# Side-chain swaps in a nanobody against a Pseudomonadota toxin

The target is a toxin from Pseudomonadota, or possibly one domain of it.

Target sequence: MVRYRLTQAADQDFERIFEFGIDQFGLAQALEYQNGMKHRFDQLAQQPNLYQAVDHIRQGYRRSVYRAHSIYYRIDQELVLIVRILGRENPETSLPDQSDT

Starting nanobody, numbered sequentially along the chain: QWQLVESGGGLVQAGGSLRLSCTASGFTYPRRLMGWYRQTAGNEREWVALILRNGKTSYADSVKGRFTISRDNAKNTVYLQMNSLKPEDTAVYYCTADPSFFIEVEKNEYWGQGTPVTVSS

All structures and binding outcomes here are computed predictions, not measurements.

1. What do the binder swaps K56R, F102R and E104P do together? Lys56 meets target Glu19 and Asp23, Phe102 contacts target Arg5, Thr7, Gln8 and Asp11, and Glu104 has no steady partner. The result is expected to be a stronger binder and becomes the running best. Arg56 adds target Ile22, Arg102 hydrogen-bonds to the backbone of target Leu6, and Pro104 rests on target Arg3 and Leu79. The added packing may help, though no swap can be credited alone.

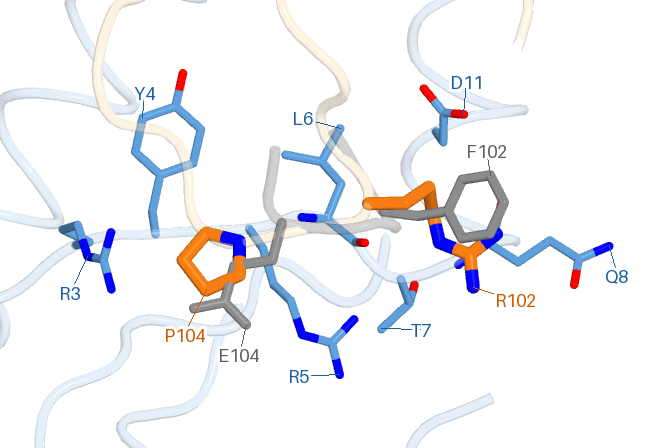
F102R and E104P near target Arg3, Leu6 and Asp11, with old side chains gray, new ones orange and target residues blue. These views use one predicted model apiece and draw its polar contacts as dashes; only those that persist from model to model count as bonds in the text.

2. How do F101L, I103V and N108T fare? Phe101 lies against target Tyr4, Leu6, Phe14 and Lys38, Ile103 grazes target Tyr4 and Arg5, and Asn108 hydrogen-bonds to target Tyr4, Lys38 and Asp42. A weaker binder is expected. Val103 changes little, but Leu101 loses target Tyr4 and Lys38, and Thr108 drops the hydrogen bonds, perhaps for lack of reach.

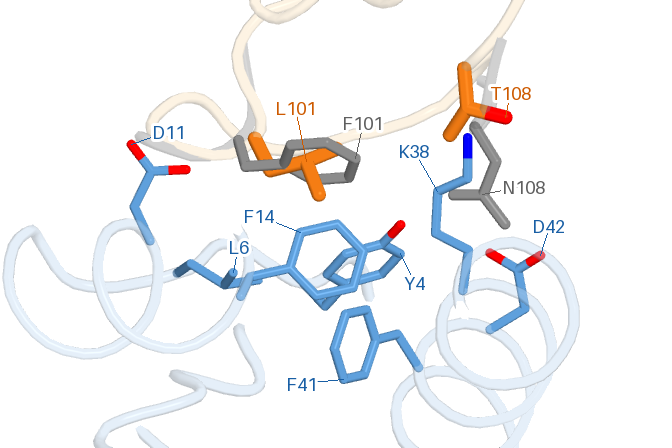
F101L and N108T with target Tyr4, Phe14, Lys38 and Asp42.

3. What about S58T with E109Q? Ser58 touches target Leu27, while Glu109 makes no lasting contact. This design is expected to be a stronger binder, and both swaps join the running best. Thr58 settles on target Ile22, Gln109 brushes target Lys38, and binder Phe101 gains target Phe41. Threonine's extra methyl may suit the nonpolar patch, although its effect is not isolated.

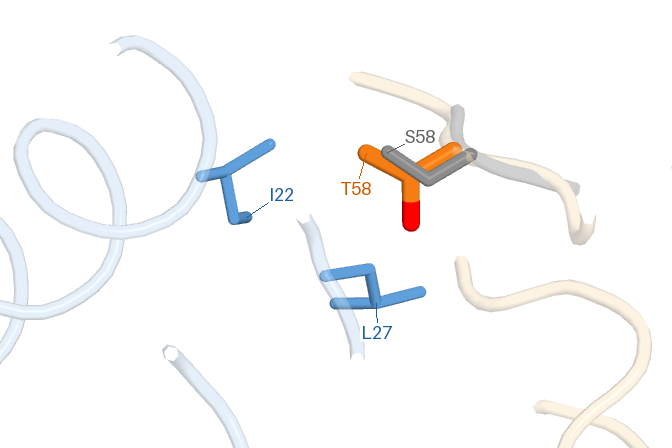
S58T beside target Ile22 and Leu27.

4. What follows from R53S and V105L? Arg53 forms a salt bridge with target Asp11, and Val105 lies against target Tyr4, their backbones hydrogen-bonded. The prediction is a much weaker binder. Ser53 bonds to target Glu15 instead, and Leu105 only skims target Tyr4. Losing the backbone pairing and the arginine's charge probably outweighs the new bond.

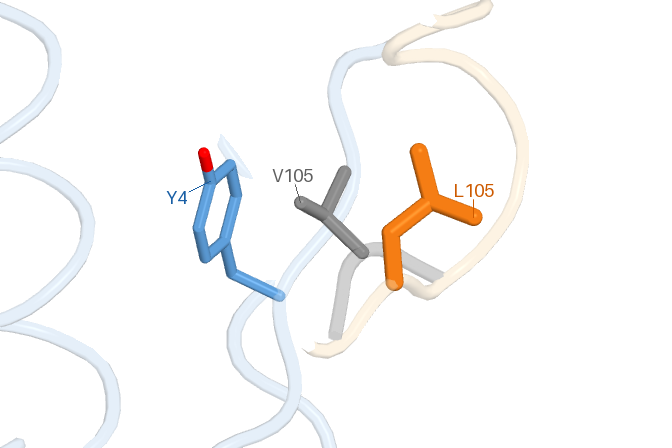
V105L beside target Tyr4.

5. How does the design respond to L50F, N54R and P104D? Leu50 covers target Leu27 and Leu31, Asn54 hydrogen-bonds to target Glu19, and Pro104 sits on target Arg3, Arg5 and Leu79. It is expected to be a weaker binder. Phe50 keeps the same partners, Arg54 loses the hydrogen bond, and Asp104 forms salt bridges with the target arginines but leaves Leu79. The new charge pairs apparently cannot repay the losses.

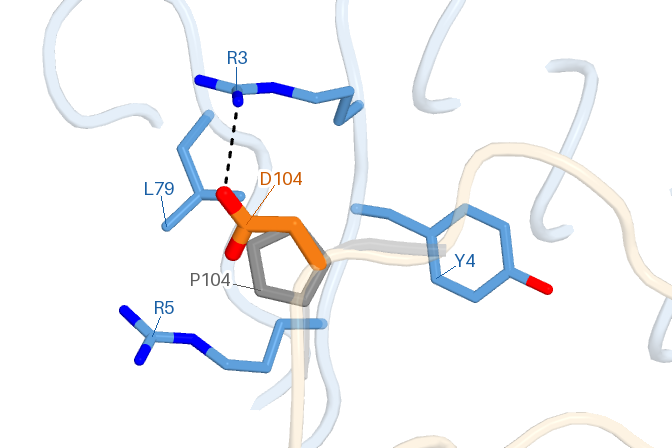
P104D with target Arg3, Arg5 and Leu79.

6. What happens with R53K and F101P? Arg53 pairs with target Asp11, and Phe101 nestles among target Leu6, Phe14, Lys38 and Phe41. Predicted binding weakens. Lys53 preserves the salt bridge, and Pro101 keeps the backbone bond to target Leu6 but loses the rest of that pocket, making the missing aromatic ring the likelier cause.

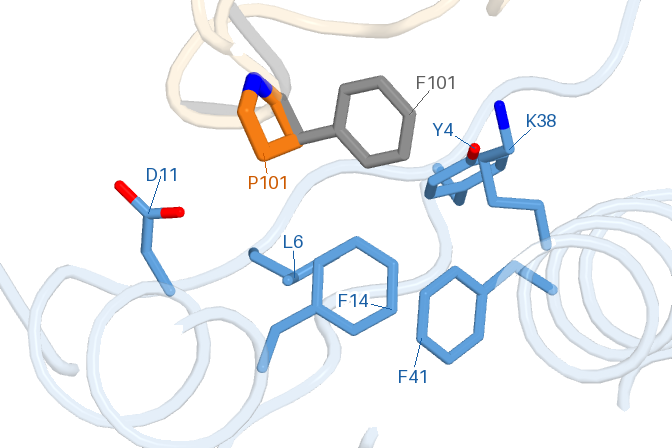
F101P with target Leu6, Asp11, Phe14 and Phe41.

7. Do D98W and Q109D change the picture? Asp98 makes a salt bridge with target Lys38, which Gln109 just brushes. A far weaker binder is expected. Trp98 leans on that lysine without balancing its charge, and Asp109 finds no partner. Binder Arg32 also leaves target Phe14 and Gln34, so the bulky ring may disturb its surroundings.

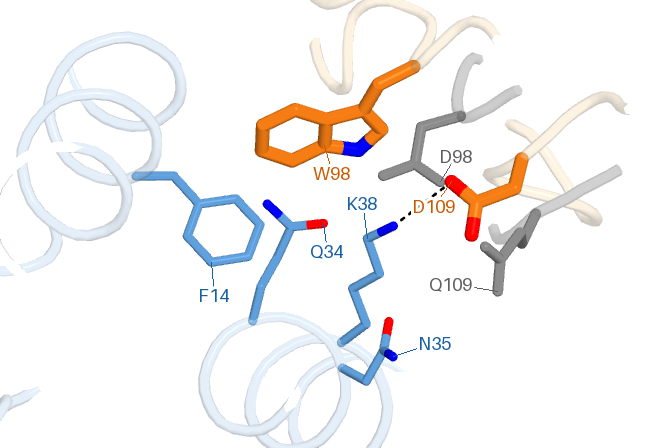
D98W and Q109D near target Phe14, Gln34 and Lys38.

8. Where do T58L, P104V and V105M lead? Thr58 touches target Ile22, Pro104 covers target Arg3, Arg5 and Leu79, and Val105 pairs with target Tyr4. The variant is expected to be a weaker binder. Leu58 adds target Leu27, but Val104 retains only target Arg3, and Met105 loses the backbone bond. A looser fit along the target's strand is the likely cost.

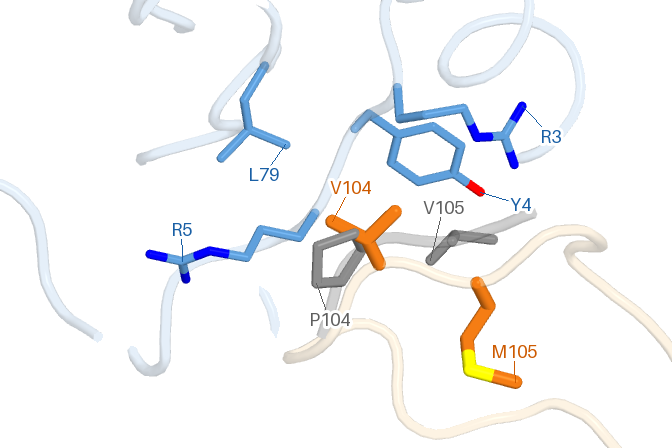
P104V and V105M with target Arg3, Tyr4, Arg5 and Leu79.

9. What is the effect of L50E and R102E? Leu50 contacts target Leu27 and Leu31, while Arg102 lies over target Thr7, Gln8 and Asp11. Computed binding is much weaker. Glu50 loses target Leu31, and Glu102 sits close to the negative target Asp11. Charge on a nonpolar patch and repulsion between acids could both contribute.

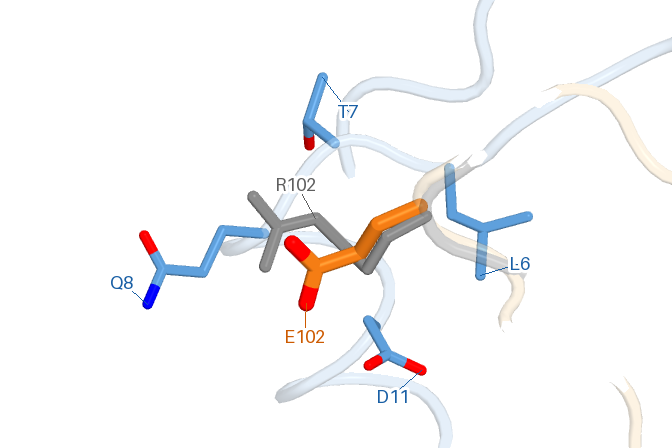
R102E near target Thr7, Gln8 and Asp11.

10. How do R56K, F101L and Q109E compare with the running best? Arg56 bridges to target Glu19 and Asp23, Phe101 fills its pocket, and Gln109 grazes target Lys38. They are expected to give a far weaker binder. Lys56 scarcely reaches the acids, Leu101 loses target Lys38 and Phe41, and Glu109 has no stable contact. The lost salt bridges and packing probably add up.

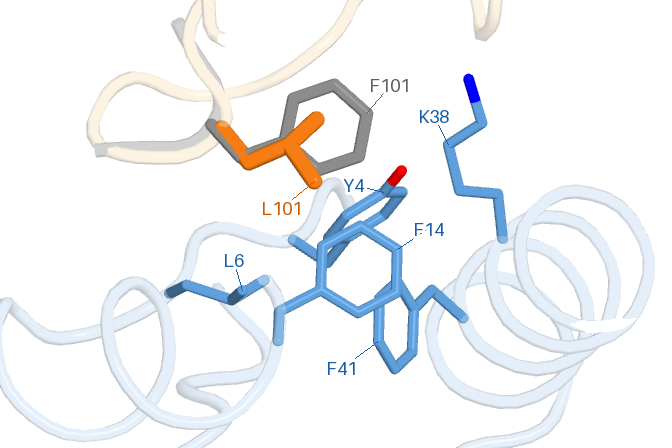
F101L among target Leu6, Phe14, Lys38 and Phe41.

11. What comes of R32Y with D98L? Arg32 touches target Phe14, pairs with target Glu15 and hydrogen-bonds to target Gln34, while Asp98 holds target Lys38. A much weaker binder is predicted. The nanobody shifts, leaving Tyr32 without a steady partner and Leu98 on target Leu31. Binder Phe101 loses its backbone bond too, suggesting that the charged residues help set the orientation.

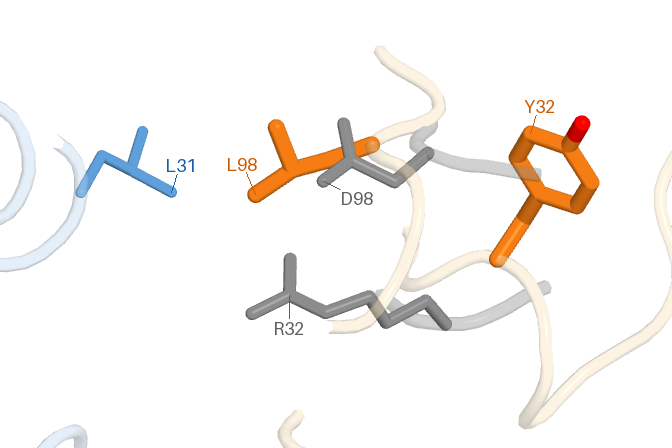
R32Y and D98L with target Leu31, the old binder overlaid on the new pose.

12. Do L33V and V105L matter? Leu33 lightly touches target Phe18 and Gln34, and Val105 shares a backbone bond with target Tyr4. The pair is expected to make a far weaker binder. Val33 rests against target Phe18, while Leu105 trades target Tyr4 for Arg3. As in round 4, the broken strand pairing is a plausible cause.

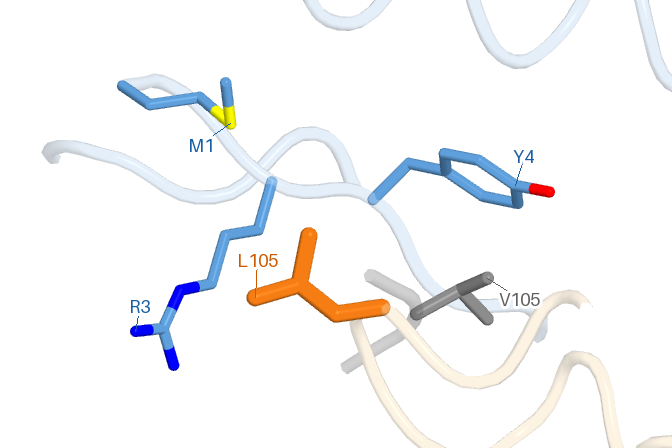
V105L near target Met1, Arg3 and Tyr4.

13. What do L50I, R56K and N108F bring? Leu50 spans target Leu27 and Leu31, Arg56 meets target Glu19, Ile22 and Asp23, and Asn108 touches target Lys38 and bonds to target Asp42. Modelled binding weakens sharply. Ile50 loses target Leu31, Lys56 keeps the salt bridges but leaves target Ile22, and Phe108 lies on target Lys38 and His39 without the hydrogen bond. The contacts do not reveal which loss dominates.

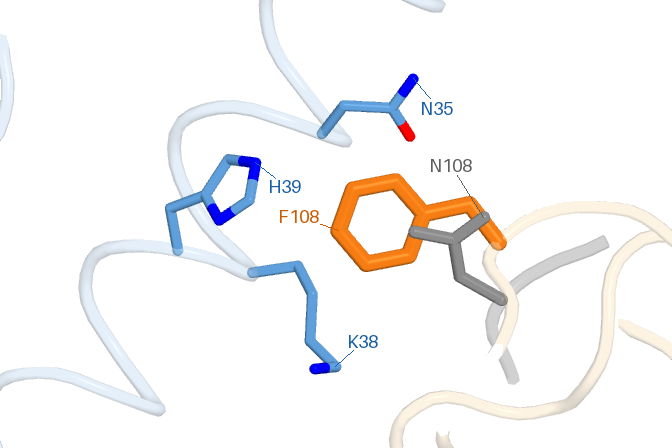
N108F with target Asn35, Lys38 and His39, the old binder overlaid on the new pose.

14. How about R56Y, T58S and F101L? Arg56 pairs with target Glu19 and Asp23, Thr58 rests on target Ile22, and Phe101 occupies its pocket. This is expected to be a weaker binder. Tyr56 offers packing and a hydrogen bond to target Asp23 in place of salt bridges, and Ser58 hardly meets target Ile22. Leu101 keeps its partners here, so the missing charge and methyl may matter.

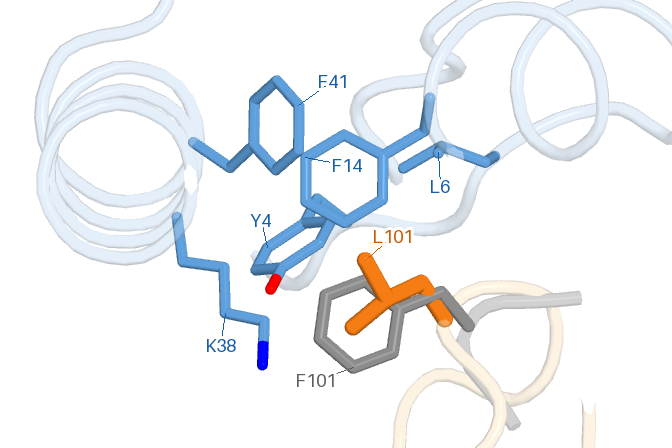
F101L with target Tyr4, Leu6, Phe14, Lys38 and Phe41.

15. What results from R56K, F101L and V105A? Arg56 holds target Glu19 and Asp23, Phe101 reaches from target Leu6 to Phe41, and Val105 adjoins target Tyr4. The expectation is a weaker binder. Lys56 bridges only to target Asp23, Leu101 retains the pocket contacts, and Ala105 comes away from the target. Alanine may be too small to steady the strand pairing.

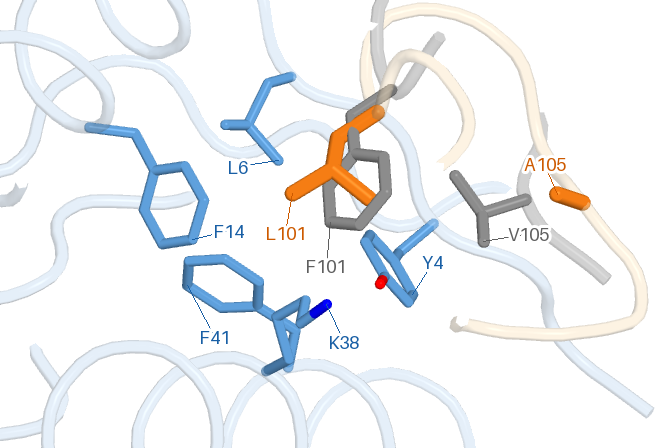
F101L and V105A near target Tyr4, Leu6 and Phe14.

16. How do R56L, P104Q and N108K play out? Arg56 pairs with target Glu19 and Asp23, Pro104 lies on target Arg3, Arg5 and Leu79, and Asn108 bonds to target Asp42. A much weaker binder is expected. Leu56 keeps only target Ile22, Gln104 bonds to the backbone of target Tyr4, and Lys108 disengages, perhaps repelled by target Lys38. Losses across several patches probably combine.

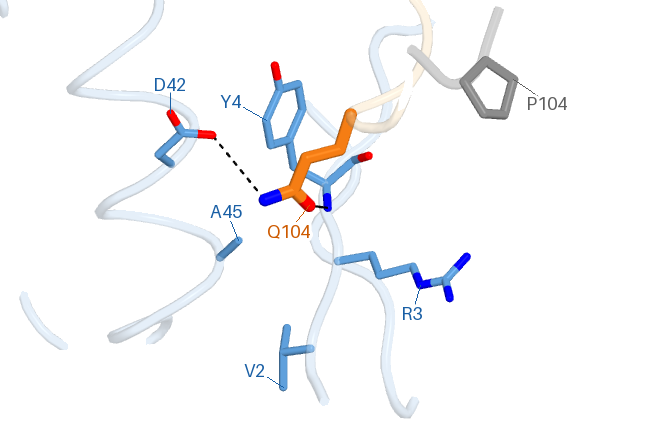
P104Q with target Arg3 and Tyr4, the old binder overlaid on the new pose.

17. What do F101L and V105A do by themselves? Phe101 contacts target Leu6, Phe14, Lys38 and Phe41, and Val105 pairs with target Tyr4. The design is expected to be a weaker binder. Leu101 misses target Phe41, and Ala105 again lacks steady contact. Binder Arg56 is intact this time, suggesting that the decline in round 15 does not require its replacement.

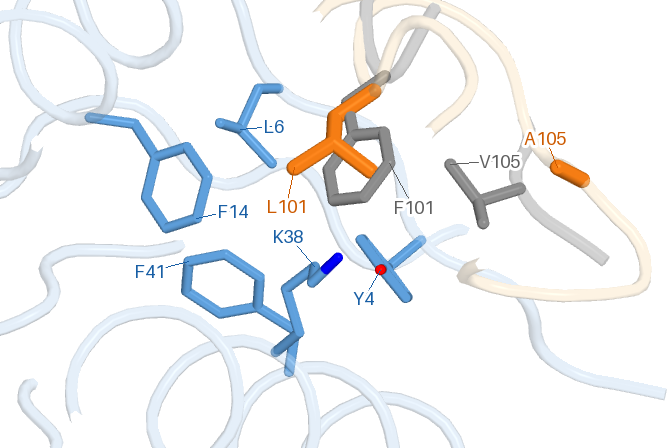
F101L and V105A with target Tyr4, Lys38 and Phe41.

18. What if R32F accompanies F101V? Arg32 engages target Phe14, Glu15 and Gln34, and Phe101 sits in the neighboring pocket. Predicted binding is far weaker. Phe32 has no lasting partner, and Val101 holds only target Leu6. Like tyrosine, phenylalanine apparently cannot replace the arginine's polar contacts, while valine seems too short for the pocket.

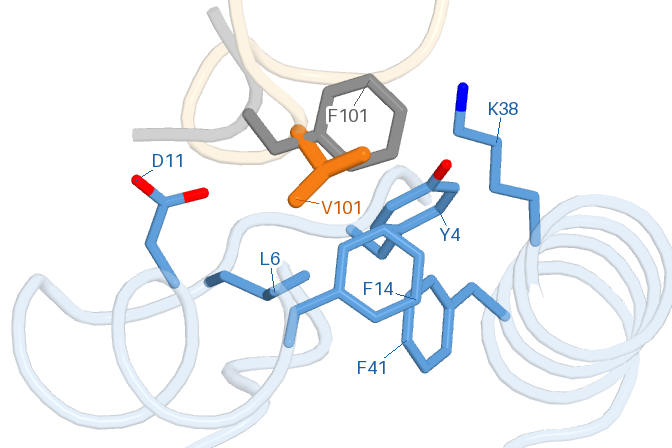
F101V with target Leu6, Phe14, Lys38 and Phe41.

19. What do D98Y, F101W and N108Y produce? Asp98, Phe101 and Asn108 all contact target Lys38, the aspartate through a salt bridge. The result is expected to be a much weaker binder. The nanobody repositions, with Tyr98 on target Leu27, Tyr108 on target Leu31, Gln34 and Lys38, and Trp101 lacking the backbone bond to target Leu6. The larger rings may not fit the earlier arrangement.

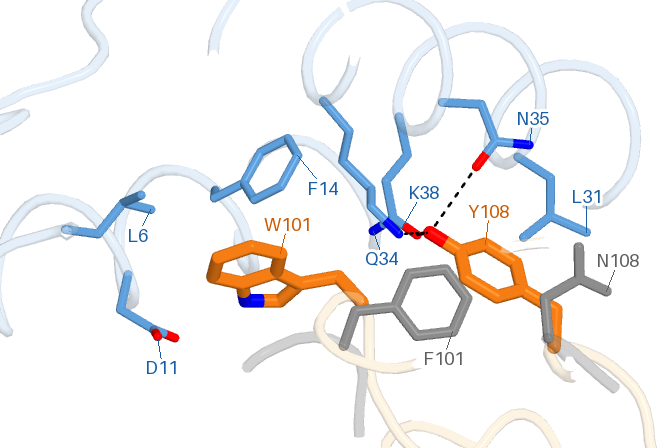
F101W and N108Y with target Leu6, Phe14, Leu31 and Lys38, the old binder overlaid on the new pose.

The best design overall comes from round 3 and carries K56R, S58T, F102R, E104P and E109Q. It is expected to be a far stronger binder than the starting nanobody, and its interface is predicted with confidence.

Final sequence: QWQLVESGGGLVQAGGSLRLSCTASGFTYPRRLMGWYRQTAGNEREWVALILRNGRTTYADSVKGRFTISRDNAKNTVYLQMNSLKPEDTAVYYCTADPSFRIPVEKNQYWGQGTPVTVSS

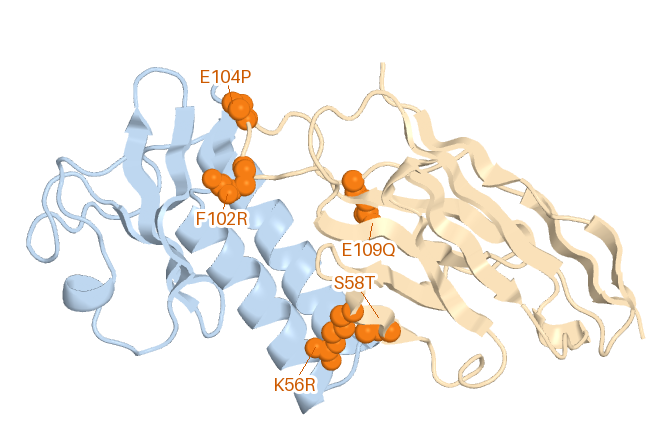
The final complex, with the target pale blue, the binder pale orange and side chains that differ from the start as orange spheres.

What does this target want from a binder? Because the swaps come in groups, preferences at single positions are inferences. The predictions favor a CDR3 loop that runs along the target's strand, with backbone bonds from binder Phe101 to target Leu6 and from binder Val105 to target Tyr4. That loop does best with a phenyl ring in the pocket at 101, arginine at 102, proline at 104 and valine at 105.

Along the target's helices, the predictions favor complementary charges: binder Arg32, Arg53 and Arg56 facing target Asp11, Glu15, Glu19 and Asp23, and binder Asp98 facing target Lys38. Binder Asn54 and Asn108 supply compact hydrogen-bonding groups, while binder Trp47, Leu50 and Thr58 cover the nonpolar patch of target Ile22, Leu27 and Leu31.

On the binder, the predictions disfavor aromatic rings at 32, bulky uncharged residues at 98, acids at 50 and 102, smaller side chains at 101, and swaps at 105 that break the backbone pairing.